# A helical minibinder against the protease Prp

The target is Prp, the ribosomal processing cysteine protease of Peptoniphilus.

Target sequence: MTKIKFFKEKDYYYGFKASGHADGGEYERIVCAGISALTETFYFSLIELLGFRDEDIKEEVSDGFLSIKICENYIDDKVQFAFKYLILGLKKIDETYPRYLKLEV

Starting sequence of the 90-residue minibinder: NEIELMRILAEIILTTVRLILENNPNAANAFADQFEEIDEVYEKVMESEDEEENAEAFERLVDLFLDFLRDIRRFRKRERREEEEEGEEQ

Predicted structure:
Amino acid sequence: MTKIKFFKEKDYYYGFKASGHADGGEYERIVCAGISALTETFYFSLIELLGFRDEDIKEEVSDGFLSIKICENYIDDKVQFAFKYLILGLKKIDETYPRYLKLEV
Amino acid sequence: NEIELMRILAEIILTTVRLILENNPNAANAFADQFEEIDEVYEKVMESEDEEENAEAFERLVDLFLDFLRDIRRFRKRERREEEEEGEEQ
Repeated sequence: MTKIKFFKEKDYYYGFKASGHADGGEYERIVCAGISALTETFYFSLIELLGFRDEDIKEEVSDGFLSIKICENYIDDKVQFAFKYLILGLKKIDETYPRYLKLEV
Repeated sequence: NEIELMRILAEIILTTVRLILENNPNAANAFADQFEEIDEVYEKVMESEDEEENAEAFERLVDLFLDFLRDIRRFRKRERREEEEEGEEQ
């Protein structure tokens, strides 16, 4: 099961962390692929579409763990939309595969 | 429905790849073959009605997408180095 928690400051999203182990369920590979598609699209959109540089984003990656935090300028309306769009997609995955994702928004 | 969800995610992937390439013409030229393969697998996700075939196509699409993101990141890093070298030479 993958757990994803979003970080907020004064009602503005500024990051998330994802953690968990592959439990070998029937749909685990598909759920992991879907989460990867959404989170990588979100990360890349910050850089390629919204003009963030790599140094503007704190990324921590290790086995079974990913954390992304935007250091500054996350209150921008486009950034907040990107977070809400990511959250919407993750909620759809959770609704379809209820045992594979725990989402804390 | 699982097939519908995978098709929605596939649309997001393809749209993202297109937007990245539209914003960098040199990358669009360099990655034309990768985009063509991504587009072909995307169509399989949109056309397959069998859950197993759909899931297999989607997993392949995500693999191609992740490879693309890694490669585009390397490509942009090389471009920045070349721009810095040209600026220093004056």

The site on Prp is mostly helical. It runs from R29, I30 and Y97 at one end, across A37, L38 and T41, to F44, E48 and L49 at the other, with the helix bearing Y85, K92 and T96 alongside. The binder covers it with helices 1 and 3.

All structures and binding effects described here are computed, and none has been measured. Each step makes one or two replacements in the parent, the best design up to that point.

## The contact faces of helices 1 and 3

Step 1 makes the replacement L19F in helix 1, where leucine rests against target L49. The variant ranks worse than the parent. It has no reliable modelled pose, so the idea that the ring is too bulky here remains a guess.

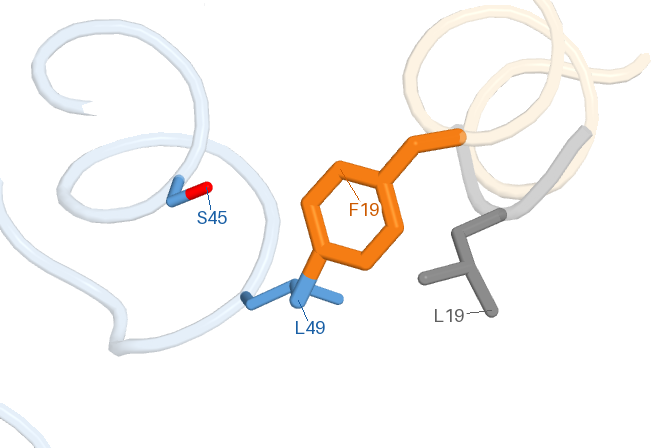
L19F beside target S45 and L49, with the old side chain in gray, the new in orange and target residues in blue. The close-ups each come from a single predicted structure, whose polar contacts are dashed; the text follows the consensus of the predictions, so the two can differ.

Step 2, L5I, alters a helix 1 leucine that lies against target K92, I93 and T96. It is predicted to weaken binding, and the binder can no longer be placed with confidence. Isoleucine is equally large but branches nearer the backbone, which suggests that shape matters here.

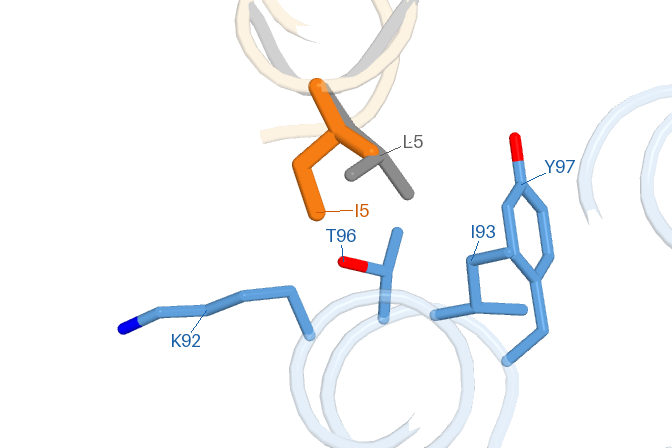
L5I, overlaid on the parent's pose, with target K92, I93, T96 and Y97.

In step 3, T16S removes a methyl group from the helix 1 residue that meets target T41. The result is a poorer predicted binder with an uncertain pose. The methyl may supply useful packing, though no dependable contacts confirm this.

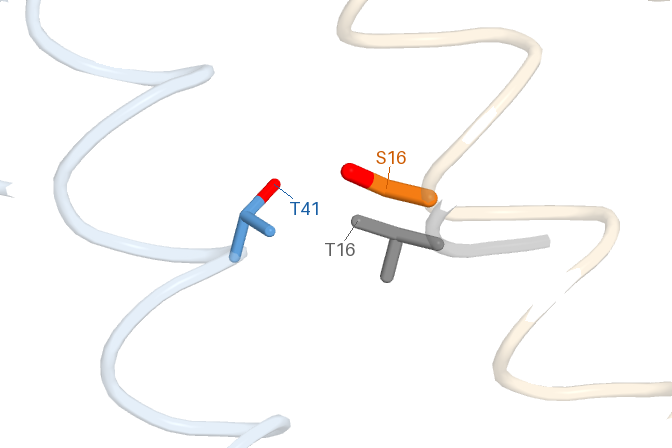
T16S opposite target T41.

Step 4 moves to helix 3 with E59N. The binder's glutamate leans on target R29 and forms a salt bridge with it. The replacement is predicted to be deleterious. No trustworthy pose emerges, but a short polar side chain may cover the arginine's hydrocarbon stem less well.

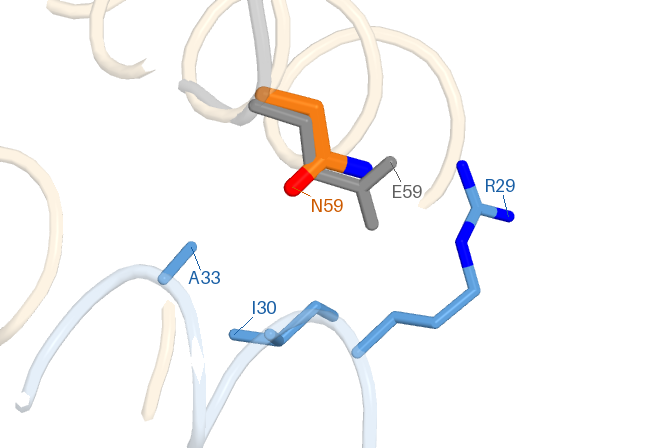
E59N, superimposed on the parent's pose, with target R29, I30 and A33.

Step 5 combines L5I and L19V, changing the leucine next to target K92, I93 and T96 and the one next to target L49. The pair is predicted to bind more weakly, and its placement is unresolved. Since L5I is unfavorable alone, the valine's effect cannot be separated.

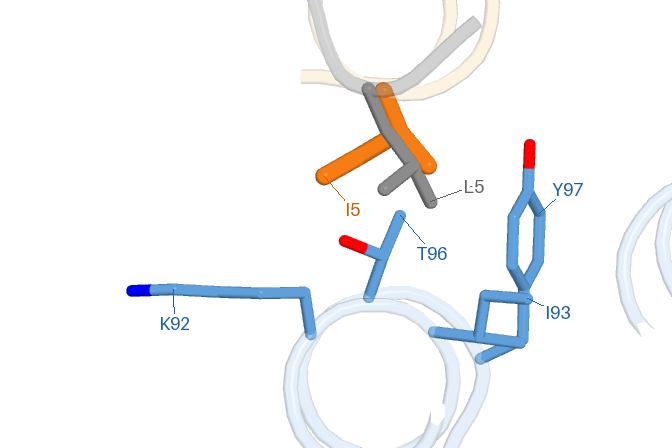
The L5I replacement of step 5, with target K92, I93, T96 and Y97.

Step 6 joins the same L5I to R76I, which removes a helix 3 salt bridge to target E48. This variant ranks worse, again without a credible pose. L5I could account for that, so little is learned about the bridge, and the starting design remains the parent.

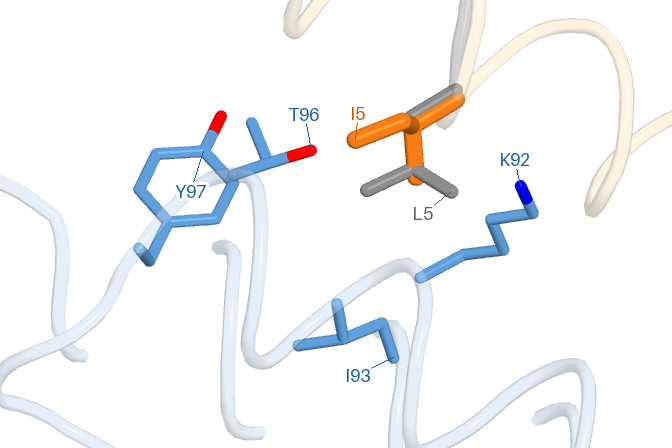
The L5I replacement of step 6, overlaid on the parent's pose, near target K92, I93, T96 and Y97.

## Helix 1 and its flanks

Step 7 introduces I8Y where the binder's isoleucine makes no lasting contact with Prp. It is predicted to strengthen binding greatly, and the variant becomes the parent. The tyrosine lies against target K92. Its longer reach probably widens the interface, offering a flat ring to the lysine's methylene chain while its hydroxyl tolerates water.

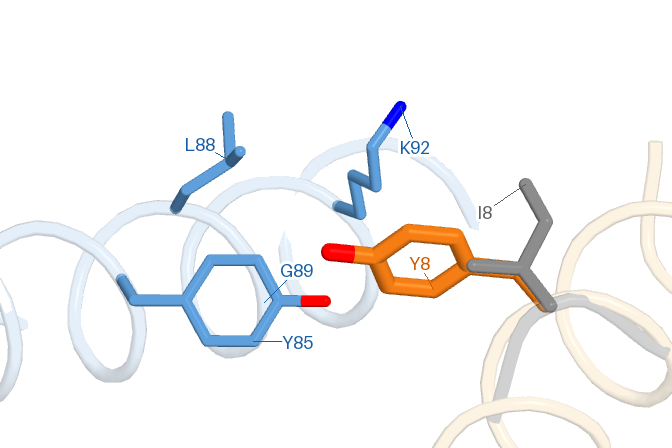
I8Y with target Y85, L88, G89 and K92.

Step 8 makes E2A and I20E. Binder E2 contacts target T96 and Y97, while binder I20 sits against target F44 and E48. The variant ranks far worse. A2 only grazes its former partners, E20 brings a negative charge close to target E48, and binder N23 loses its hydrogen bond to the E48 backbone. Repulsion and lost packing are both plausible causes.

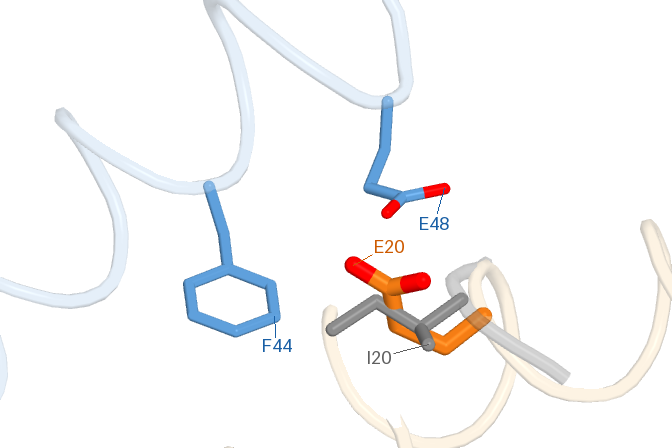
I20E next to target F44 and E48.

Step 9 pairs Y8W, at the contact with target K92, with E59D, which shortens the glutamate touching target R29 and I30. Together they are predicted to be strongly deleterious. W8 reaches target G89 and K92, while D59 keeps the salt bridge to R29 but leaves I30. Binder T16 gains a hydrogen bond to target T41 and binder R73 a salt bridge to target E40, whereas the N23 hydrogen bond disappears. The added polar contacts apparently fail to compensate, and neither replacement can be singled out.

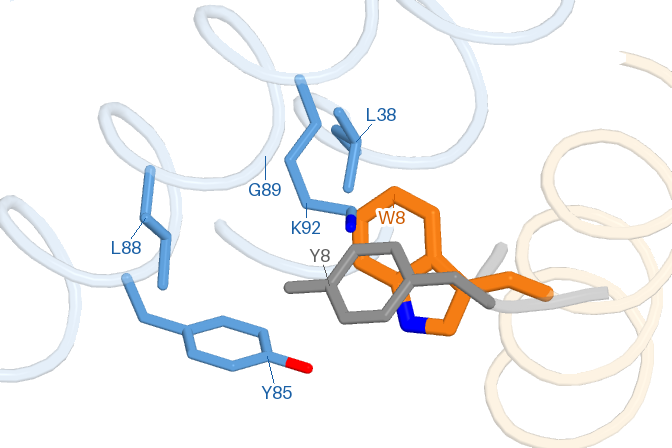
Y8W among target L38, Y85, L88, G89 and K92.

In step 10, M6Y changes a methionine lying on target I30 and Y97, and L9W a leucine nestled against target L38 and I93. The design is predicted to bind much more weakly and has no well-defined pose. One or both rings may overfill space that the smaller side chains already occupy.

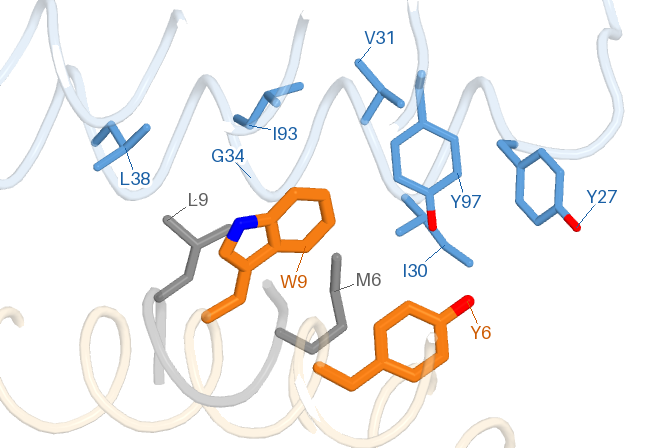
M6Y and L9W with target Y27, I30, V31, G34, L38, I93 and Y97.

Step 11, Y8F, removes only the hydroxyl from the ring beside target K92. This gives a far poorer predicted binder. The phenylalanine merely brushes target Y85, G89 and K92, and binder N23 again loses its hydrogen bond. The hydroxyl may help seat the ring, although no hydrogen-bond partner for it is evident.

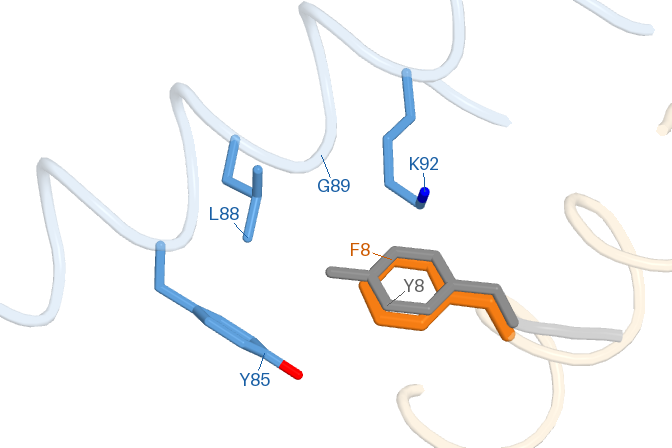
Y8F with target Y85, L88, G89 and K92.

## Helix 3 opposite target R29 and I30

Step 12 makes E59L, replacing the binder glutamate that touches target I30 and pairs with the charge of target R29. The variant is predicted to bind more tightly, so L59 joins Y8 in the parent. Leucine retains contact with R29 and I30 without the salt bridge, while binder F58 parts from target A33. An exposed ion pair often gains little over contact with water, and nonpolar coverage seems more valuable here. That would also fit the poor showing of asparagine and of the variant carrying aspartate.

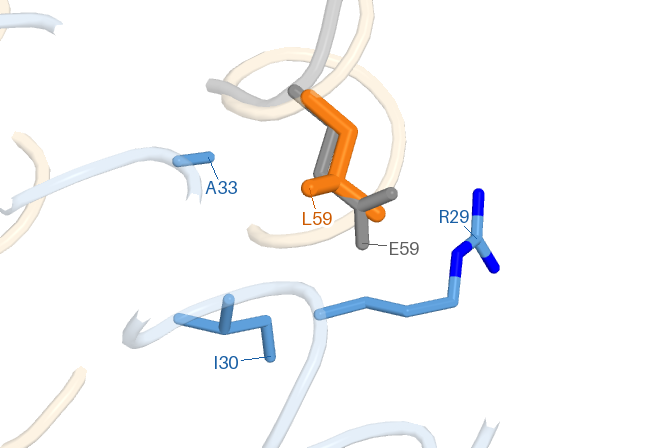
E59L facing target R29, I30 and A33.

Step 13 reverses that change with L59E and adds L66A, trimming a leucine that rests on target E40. The combination ranks far worse. The restored glutamate touches target R29 and I30 but forms no salt bridge, A66 makes no persistent contact, and binder F58 regains target A33. The reversal probably explains part of the decline, and lost packing at position 66 may add to it.

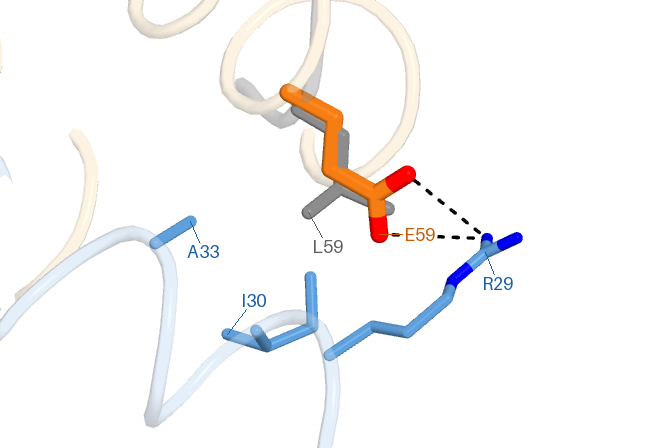
L59E facing target R29, I30 and A33.

Step 14 couples I13L, at the helix 1 contact with target A37, to L59A, opposite target R29 and I30. The pair is predicted to weaken binding sharply. L13 still meets A37, but A59 scarcely reaches R29. Binder E2 leaves target T96 and the N23 hydrogen bond is lost, although binder R80 gains a salt bridge to target D54. Alanine is plausibly too small for position 59, but I13L may share the cost.

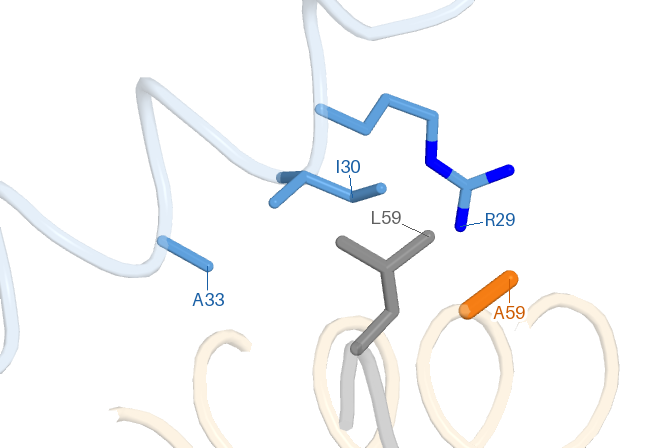
L59A with target R29, I30 and A33.

## The two ends of the site

Step 15 makes N29R, at a helix 2 position with no stable target contact, and I72L, where helix 3 meets target F44. The variant ranks better, and both replacements pass into the parent. The new arginine also lacks a stable contact, whereas L72 spans target F44 and E48. Binder R76 now lies against E48 as well, and binder I20 loses touch with F44. Repacking around L72 is the more visible explanation, but an indirect contribution from N29R cannot be excluded.

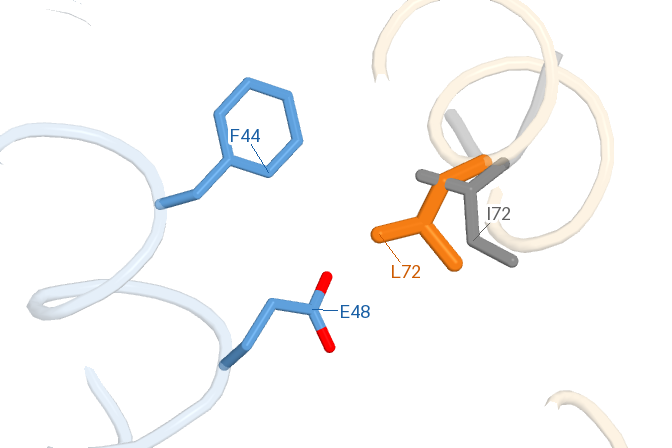
I72L beside target F44 and E48.

Step 16, R76S, replaces the arginine that both rests on target E48 and forms a salt bridge with it. The change is predicted to be roughly neutral, and the parent is kept. Serine hardly reaches E48, which suggests that this ion pair adds little.

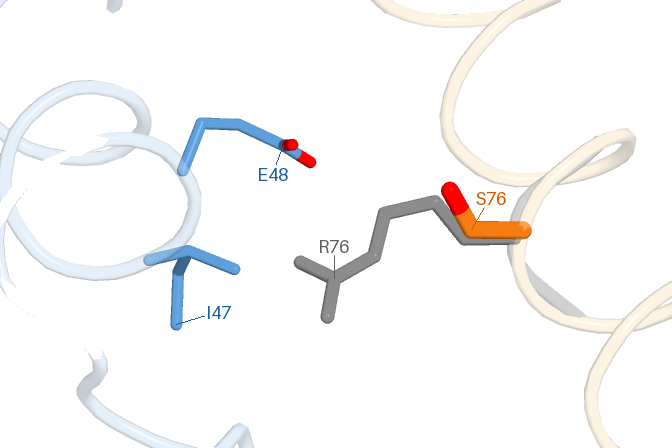
R76S near target I47 and E48.

Step 17 introduces N23K and L66K. Binder N23 donates a hydrogen bond to the backbone of target E48, and binder L66 contacts target E40. The variant ranks about level with the parent and is not carried forward. K23 lies against target L49 and bonds to its backbone instead, while K66 only skims target S36. Binder A55 gains contact with target I30, and binder L72 loses target F44. Gains and losses may cancel, or both replacements may be mild.

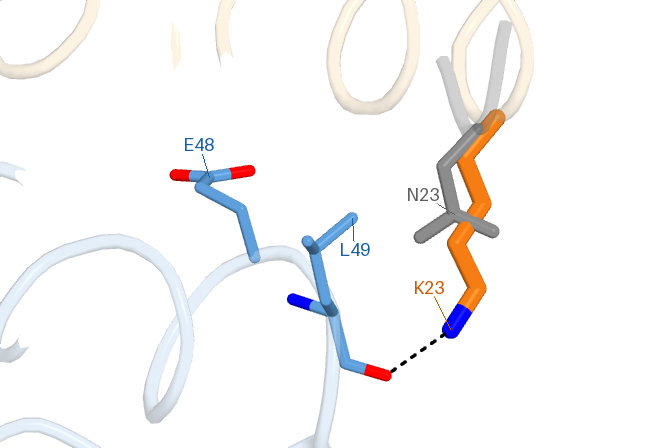
N23K next to target E48 and L49.

Step 18 makes L59M at the leucine covering target R29 and I30. Predicted binding is essentially unchanged, and leucine stays. Methionine touches both residues and also target A33, while binder F58 loses contact with I30. Either sizeable nonpolar side chain appears to serve.

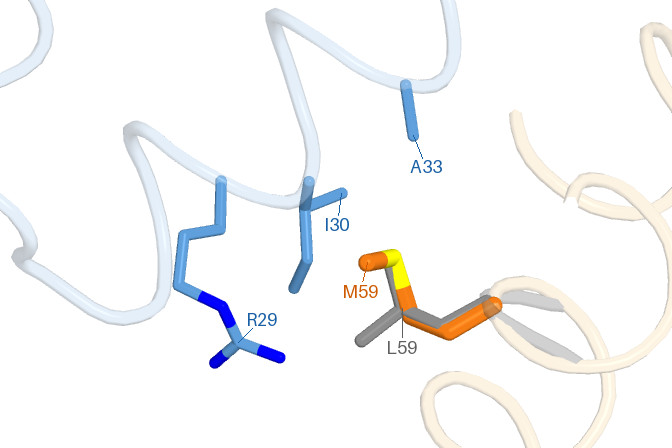
L59M with target R29, I30 and A33.

## The interface as a whole

The best design is that of step 15, carrying I8Y, N29R, E59L and I72L. It is a far better predicted binder than the starting design, and its interface is modelled with confidence.

Final sequence: NEIELMRYLAEIILTTVRLILENNPNAARAFADQFEEIDEVYEKVMESEDEEENAEAFLRLVDLFLDFLRDLRRFRKRERREEEEEGEEQ

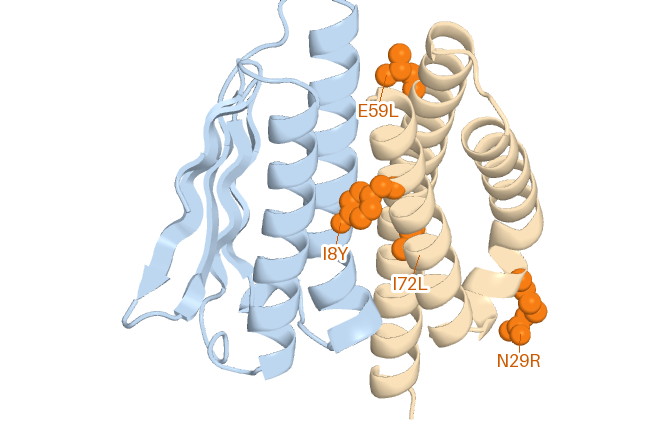
The final complex, with the target pale blue, the binder pale orange and side chains that differ from the start as orange spheres.

On helix 1, the predictions favor a largely aliphatic face. Binder L5 and L9 gather around target I93, M6 meets target I30, I12 and T16 meet target T41, and L19 meets target L49. Leucine is preferred to isoleucine at position 5 and to phenylalanine at 19, and threonine to serine at 16. Position 8 does best with tyrosine, lying against target G89 and K92. A hydrogen bond from position 23 to the target backbone is missing in several much poorer predicted binders, though no step isolates its worth.

On helix 3, the predictions favor leucine or methionine at position 59, against target R29 and I30. Binder F58, V62, F65, L66 and L69 continue the nonpolar strip toward target F44, where leucine at 72 is favored, at least together with N29R. Binder R73, R76 and R80 form salt bridges with target E59, E48 and D54, respectively, but the one from R76 appears dispensable.

The predictions argue against a short polar residue at position 59 and against removing the hydroxyl at position 8. Less firmly, because the evidence comes from paired replacements, they disfavor large rings at 6 and 9, an acid at 20 beside target E48, and alanine at 59 or 66. Overall, they favor closely fitted packing over additional charge pairs.